Fitting an antibody to the surface of MreC

The surface this antibody covers is made of strands rich in nonpolar side chains, bordered by loops that carry charged ones. It belongs to the rod shape-determining protein MreC from Lactiplantibacillus. The binder is an Fv, the paired variable domains of a heavy chain and a light chain.

The target sequence is: MTIISVGDRVTYPSVMSAGQLIIAGGVGKVVEIKPDLFGKSSRRIAVVEASGRKFEIFISALSQVN

The starting design is: VH: EVQLVQSGAEVKKPGSSVKVSCKASGYSLTWSYMHWVRQAPGQGLEWIGEIDPEDGETKYNQKFKDRATLTVDKSTSTAYMELSSLRSEDTAVYYCARDLPIEPYIGMAVWGQGTLVTVSS VL: DIQMTQSPSSVSASVGDRVTITCKASQSISNYLAWYQQKPGKSPKLLIYKAGNLFSGVPSRFSDSGSGTDFTLTISSLQPEDFATYFCQQDYSFPLTFGGGTKVEIK

Computed backbone of the complex, before any changes:
């Protein structure tokens, strides 16, 4: 349905593991879309910029902001 | 909280099959890969394979390709590993484990509690 | 398949000691190496990923060095809770493979 593209505003989830917050969810901007490293899978990876930092995330975990 | 909860211990006879379940909670199953790893008593860790829960695509360690089957049920957020033609050397603790969706290839950050499978006559 | 060779297989050390564990890959794995800690009866716990990156919640006394084929895990000041077996793992190519483990015993 909706394709996530460079320049889109997106939401990303909070991720908790073993009682530890790994990343607080929020809204960011997609600044790059790249294939999986070494071609190990067909998944696409987004580089998201939020709060002055960049991080990589599988596109399947993102939702577009309207 | 991301959690992986596995089915209970099993005792199996040689030649039979076992199917271990791994229920994921705290995030969407489709956000990252699920790995399966085993550990024989007193020994190291051995990667069995991985499955992409979004489309069911699998990668297997060639050692297990003919006997292992990885599946997912998205509706129950549960991954499965089935191992057929069991032998005594398949006695091990079987783990499900997964990456987090951020920083791909961070490693296996979340592990299930393990399922002991004992294969004996 | 990429073979991961760990040494030593075990080490006895005292609280406060510096402990170093080595891991050697049979071919270059760049920096795609992870370290895990496993206590008896428990699942492995991720310590370090992509060589040099400390996982969230892991004490700073754990560090690693290396790239390519030769890697080390260092515990700068051993604590009683660090009694465990440590495994390296390459995440460079399939099949994913683990080192044979190093058991750290507290004297």
């Amino acid at each position: 349905m909706t394709i996530i593209s460079v320049g889109d505003r997106v939401t990303y989830p909070s991720v908790m593991s073993a009682g530890q917050l790994i990343i607080a969810g929020g809204v960011g901007k997609v600044v790059e879309i790249k294939p999986d490293l070494f071609g190990k899978s067909s998944r696409r990876i987004a580089v998201v910029e939020a709060s002055g930092r960049k991080f990589e995330i599988f596109i399947s975990a993102l939702s577009q902001v309207n | 909280e991301v959690q992986l909860v596995q089915s209970g211990a099993e005792v199996k006879k040689p030649g039979s099959s076992v199917k271990v379940s791994c229920k994921a909670s705290g995030y969407s199953l489709t956000w990252s890969y699920m790995h399966w790893v085993r550990q024989a008593p007193g020994q190291g860790l051995e990667w069995i394979g991985e499955i992409d829960p979004e489309d069911g695509e699998t990668k297997y360690n060639q050692k297990f390709k003919d006997r292992a089957t990885l599946t997912v049920d998205k509706s129950t957020s549960t991954a499965y590993m089935e191992l057929s033609s069991l032998r005594s050397e398949d006695t091990a603790v079987y783990y499900c484990a997964r990456d987090l969706p951020i920083e791909p290839y961070i490693g296996m950050a979340v592990w299930g509690q393990g399922t002991l499978v004992t294969v004996s006559s | 398949d990429i073979q991961m060779t760990q040494s030593p297989s075990s080490v006895s050390a005292s609280v406060g000691d510096r402990v170093t564990i080595t891991c050697k890959a049979s071919q270059s794995i760049s920096n795609y190496l992870a370290w895990y800690q496993q206590k008896p009866g428990k699942s492995p716990k991720l310590l370090i990923y992509k060589a040099g990156n400390l996982f969230s919640g892991v004490p700073s006394r754990f560090s690693d060095s290396g790239s390519g084929t030769d890697f080390t895990l260092t515990i700068s000041s051993l604590q009683p809770e660090d009694f465990a077996t440590y495994f390296c793992q390459q995440d460079y190519s399939f099949p994913l493979t683990f080192g044979g483990g190093t058991k750290v015993e507290i004297k």

All structures and binding effects here are computed, and none is measured. Residues are numbered sequentially along each chain, not by an antibody scheme. Each step mutates the baseline, the best design so far.

Heavy-chain I102Y and E103D lie in the CDR-H3 loop, where I102 rests against target I23 and I57, and E103 shares a backbone hydrogen bond with target E56. Does this variant show enhanced predicted affinity over the starting design? Yes, enhanced, and it becomes the baseline. The tyrosine keeps the old contacts, adds target Y12, P13, V15 and F55, and hydrogen-bonds to the P13 backbone. The aspartate keeps the backbone bond but sits near the like charge of target E56. The ring's broader packing is the likelier benefit, though the mutations are not tested separately.

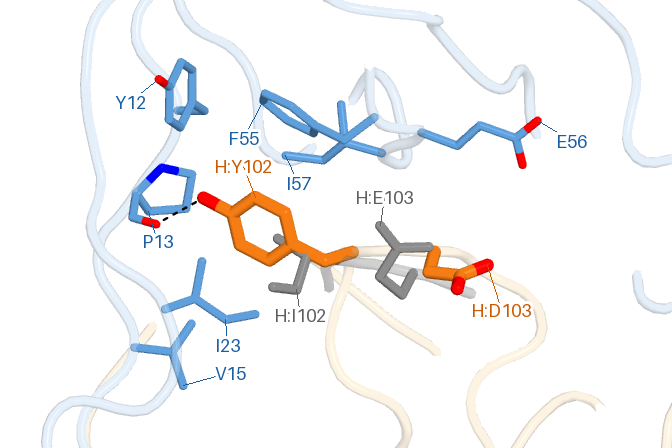
Heavy-chain I102Y and E103D near target P13, V15, F55 and E56, with old side chains gray, new ones orange and target residues blue. Here and below, any dashes link polar atoms that lie close in one sampled model; the text goes by what most predictions agree on, which may be fewer bonds.

Heavy-chain T30Y, S32F and L100F introduce aromatic rings. The T30 backbone hydrogen-bonds to target R43 and S60, S32 grazes target R43 and F58, and L100 leans on target V15. Do the rings undermine what the baseline does well? Yes, predicted binding falls sharply, and the baseline stays. No reliable pose emerges, so crowding is only a guess.

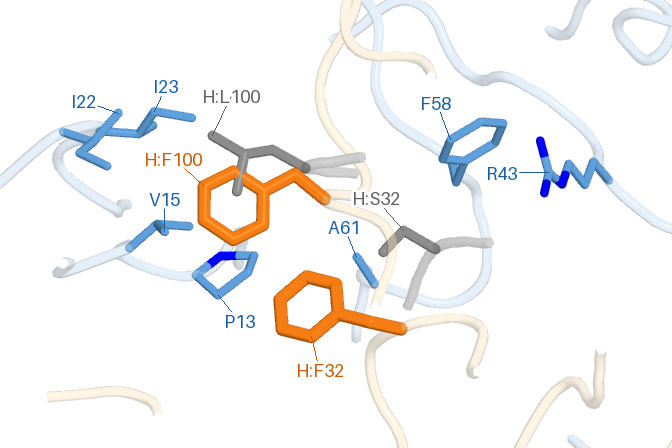
Heavy-chain L100F and S32F with target V15, I22, R43 and F58.

Next come heavy-chain W31S and E57D with light-chain Y32N. The tryptophan lies against target P13 and A61, the glutamate brushes target S41 and S42, and the tyrosine meets target F38. How does this change predicted affinity? It probably lowers it, so the mutations are dropped. The binder's placement is uncertain, but lost aromatic packing may contribute.

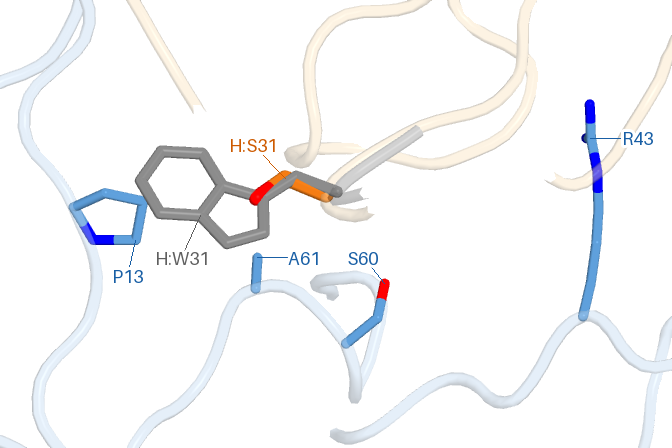
Heavy-chain W31S beside target P13, R43, S60 and A61.

Heavy-chain D103M removes the negative charge near target E56, while light-chain F94L shrinks a side chain resting on target K40. Does the pair reduce modelled affinity? Yes, affinity seems to decrease, and the baseline stands. Removing a repulsion is apparently not enough here, and there is no dependable pose to show why.

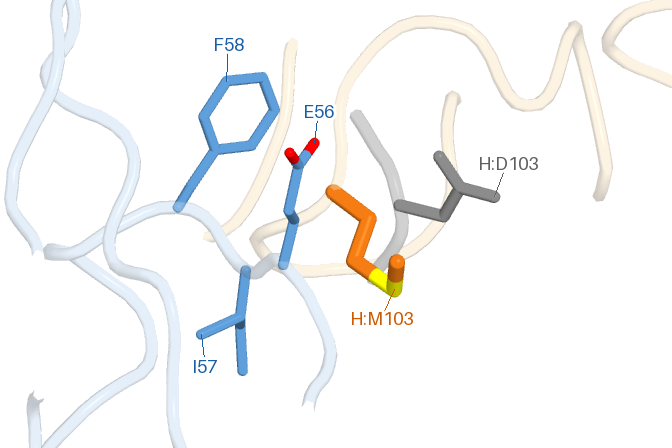
Heavy-chain D103M, laid onto the baseline pose, near target E56, I57 and F58.

Heavy-chain T30H and D52W alter residues that hold target R43, the threonine through its backbone and the CDR-H2 aspartate through a salt bridge. Does this variant show enhanced computed affinity? No, it is greatly diminished, and neither mutation is kept. The model settles on no pose, perhaps because tryptophan is too bulky here.

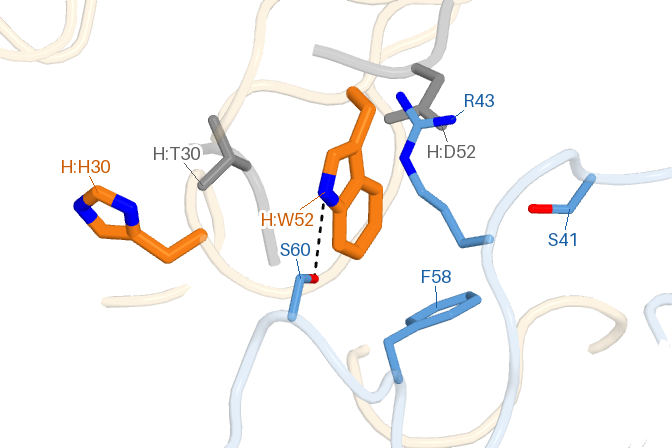
Heavy-chain D52W and T30H with target S41, R43, F58 and S60.

Heavy-chain D52Y replaces the same salt-bridging aspartate, and light-chain S56T enlarges a CDR-L2 residue touching target I22. Do they undermine the baseline's predicted binding? Yes, severely, and both are discarded. Again the pose is unresolved. Both aromatic replacements at heavy-chain 52 fare badly, hinting at limited room, though neither is tried alone.

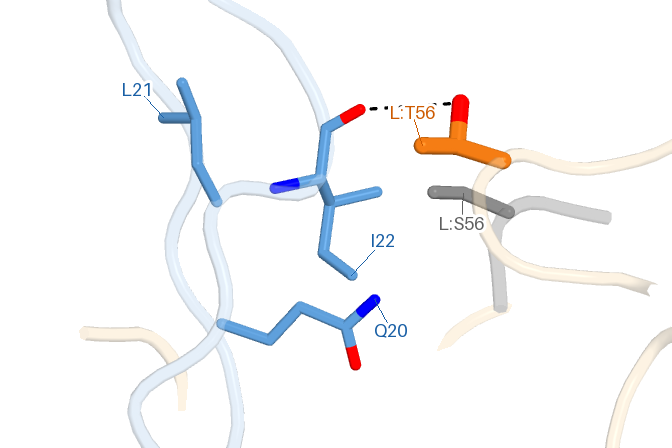
Light-chain S56T beside target Q20, L21 and I22.

Now heavy-chain E54S and L100S join heavy-chain D103M and light-chain F94L. The glutamate skims target R43 and S60, the leucine meets target V15, the aspartate pairs with the target E56 backbone, and the phenylalanine touches target K40. How does this combination change predicted affinity? It probably raises it a great deal, and all four mutations enter the baseline.

The pose shifts. Heavy-chain M103 gives up the backbone bond and nestles among target V15, I22, I23, F55 and I57, a nonpolar patch suited to flexible methionine. Heavy-chain Y102 gains a backbone hydrogen bond with target F58 and contact with A61. Since D103M and F94L fare worse by themselves, one or both serines make the difference. Plausibly, a smaller residue at heavy-chain 100 lets the loop settle differently.

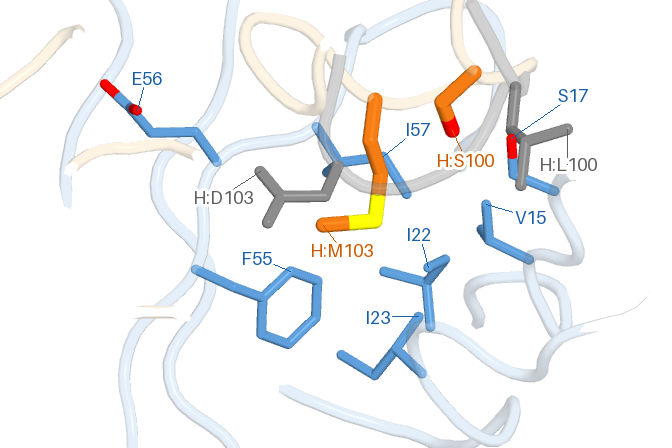
Heavy-chain D103M and L100S, with the old binder laid onto the new pose, near target V15, I22, I23, F55 and I57.

Heavy-chain S28T, W31D and Y33S all sit in CDR-H1. In this pose only the tyrosine has steady contacts, packing and hydrogen-bonding with target S41 and R43. Do these mutations reduce predicted affinity? No, affinity seems to increase, and they are carried forward. None of the new residues steadily touches the target. Heavy-chain K59 gains a hydrogen bond to the target K40 backbone, while heavy-chain D52 loses its salt bridge with target R43. These contacts do not clearly explain the gain.

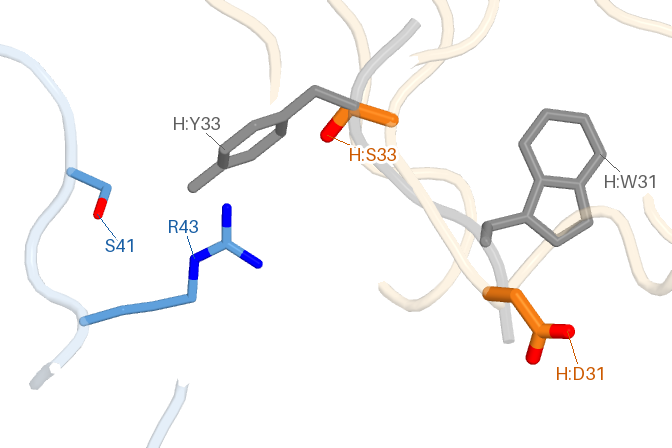
Heavy-chain Y33S and W31D with target S41 and R43.

Heavy-chain K59Y replaces the lysine bonded to target K40, and heavy-chain I106W enlarges a residue lying against target I22. Is predicted affinity enhanced? No, it is much diminished, leaving the baseline unchanged. Without a trustworthy pose, a lost hydrogen bond and excess bulk both remain possible causes.

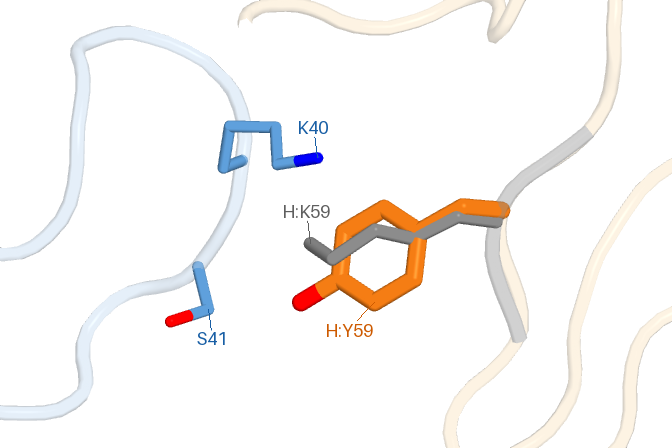
Heavy-chain K59Y, laid onto the baseline pose, beside target K40 and S41.

Heavy-chain S100D, Y102L, M103L and I106A rework CDR-H3. The serine lightly touches target V15 and S17, the tyrosine and methionine cover the nonpolar patch, and the isoleucine meets target I22. Does this undermine the baseline's modelled binding? Yes, heavily, and the set is dropped. The leucine at 102 keeps its backbone bond but loses target I57 and A61, the one at 103 retains only target V15 and I23, and the alanine makes no steady contact. Thinner coverage of the patch is the likely cost.

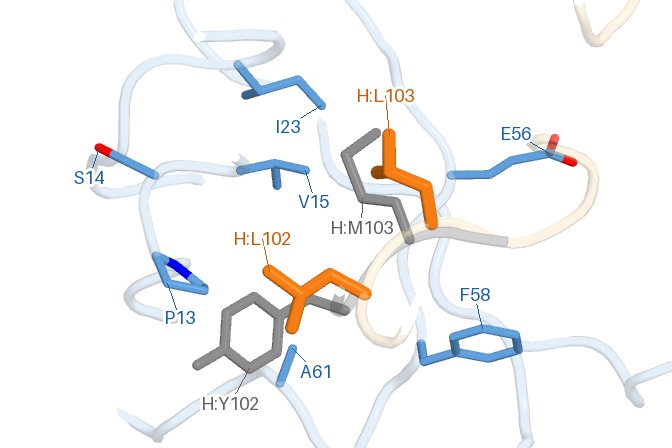
Heavy-chain Y102L and M103L with target P13, V15, I23, F58 and A61.

Consider heavy-chain P104W, Y105W and A109K. The proline fits against target I45, E56, I57 and F58. The tyrosine hydrogen-bonds to target D36 and touches L37, I45 and E56, and the alanine meets target S17. How does computed affinity change? It probably drops steeply, so the baseline holds. No clear pose results, and the larger side chains may simply not fit.

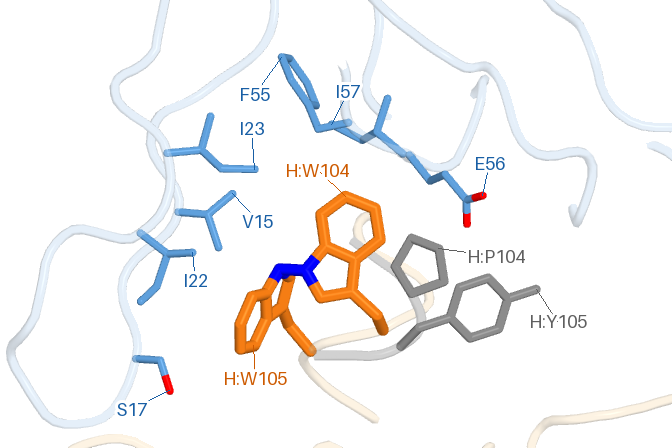
Heavy-chain P104W and Y105W with target V15, I22, F55, E56 and I57.

Heavy-chain P101S and Y105A come with light-chain F55Y and L96D. The proline touches target M16, the tyrosine bonds to target D36, the phenylalanine covers target S17, A18, Q20 and I22, and the leucine grazes target K40. Do they reduce predicted affinity? Yes, it seems to decrease greatly, and none is kept. Light-chain Y55 hydrogen-bonds to the target S17 backbone, and light-chain D96 forms a salt bridge with target K40. However, heavy-chain A105 has no steady contact, and heavy-chain Y102, M103 and I106 each lose packing. The new polar bonds apparently cannot repay those losses.

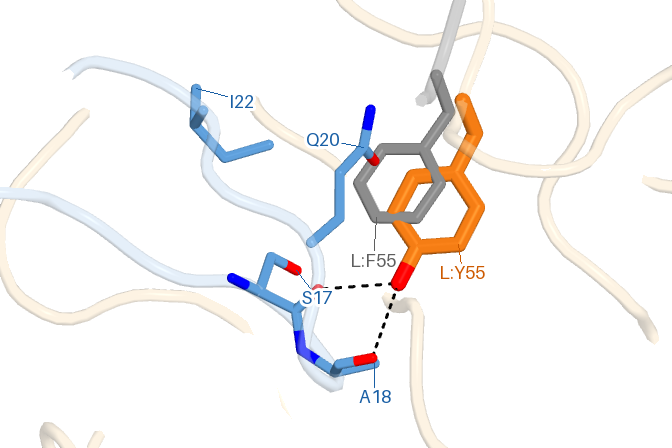
Light-chain F55Y beside target S17, A18, Q20 and I22.

Heavy-chain Y102L and P104S replace the tyrosine spanning target P13, V15, I57 and A61 and the proline beside target I45 and F58. Does this variant show enhanced modelled affinity? No, it is far lower, and the baseline remains. The binder cannot be placed reliably, but reduced packing and a floppier loop are plausible reasons.

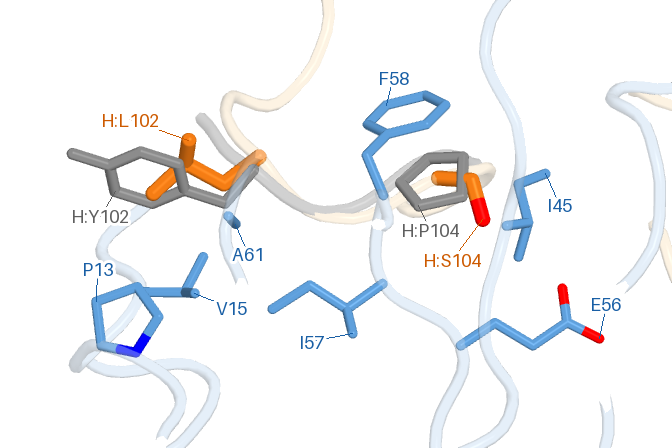
Heavy-chain Y102L and P104S with target P13, V15, I45, I57 and F58.

Heavy-chain P104L changes that same proline, alongside light-chain S56T, Y92W and S93A. On the light chain, S56 hydrogen-bonds to target Q20, Y92 rests on target L37, and S93 brushes target K40. Does this set undermine predicted binding? Yes, by a wide margin, and it is set aside. With no convincing pose, the loss cannot be assigned to one mutation.

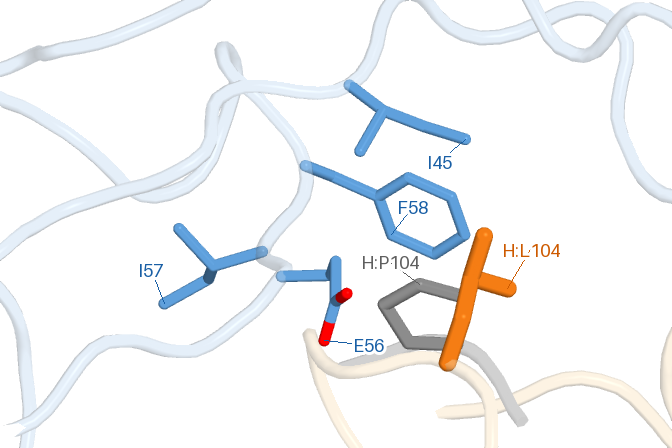
Heavy-chain P104L near target I45, E56, I57 and F58.

Heavy-chain P101G, P104L and Y105N accompany light-chain Y32R. The prolines contact target M16 and the surface around I45, and both tyrosines touch target L37. How does this change expected affinity? It probably lowers it greatly, and the baseline is retained. The pose is again uncertain. Proline restricts the backbone, so removing both may loosen the loop.

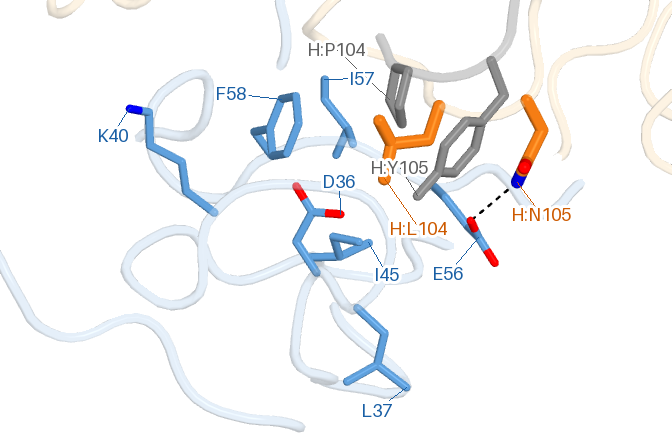
Heavy-chain P104L and Y105N with target D36, L37, I45 and F58.

The best design overall comes from the eighth step and is predicted to bind far better than the start, with a confidently modelled interface. It carries heavy-chain S28T, W31D, Y33S, E54S, L100S, I102Y and E103M, plus light-chain F94L.

Its sequence is: VH: EVQLVQSGAEVKKPGSSVKVSCKASGYTLTDSSMHWVRQAPGQGLEWIGEIDPSDGETKYNQKFKDRATLTVDKSTSTAYMELSSLRSEDTAVYYCARDSPYMPYIGMAVWGQGTLVTVSS VL: DIQMTQSPSSVSASVGDRVTITCKASQSISNYLAWYQQKPGKSPKLLIYKAGNLFSGVPSRFSDSGSGTDFTLTISSLQPEDFATYFCQQDYSLPLTFGGGTKVEIK

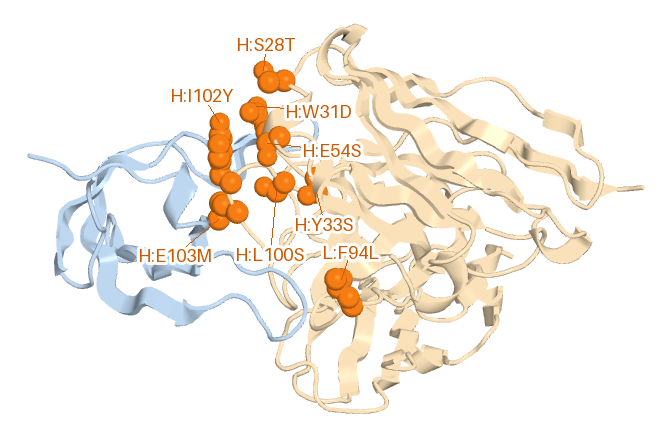
The whole final complex, with the target pale blue, the binder pale orange and side chains that differ from the start as orange spheres.

Against MreC, the predictions favor an interface carried by heavy-chain 102 to 105. They favor a broad aromatic at 102 over target P13 and V15, a long, flexible nonpolar side chain at 103 reaching target I22, I23 and F55, proline at 104 against target I45 and F58, and tyrosine at 105 bonding to target D36. The methionine pays off in company with serines at heavy-chain 54 and 100. Around this core, light-chain F55 covers target I22, light-chain K50 and D91 pair with target E56 and K40 respectively, and heavy-chain K59 holds the target K40 backbone.

The predictions disfavor bulky rings at heavy-chain 52, 100 and 106, replacing heavy-chain P104 or Y105, and trading core packing for polar bonds at the rim. Because every step changes several residues, these preferences are inferences from combinations.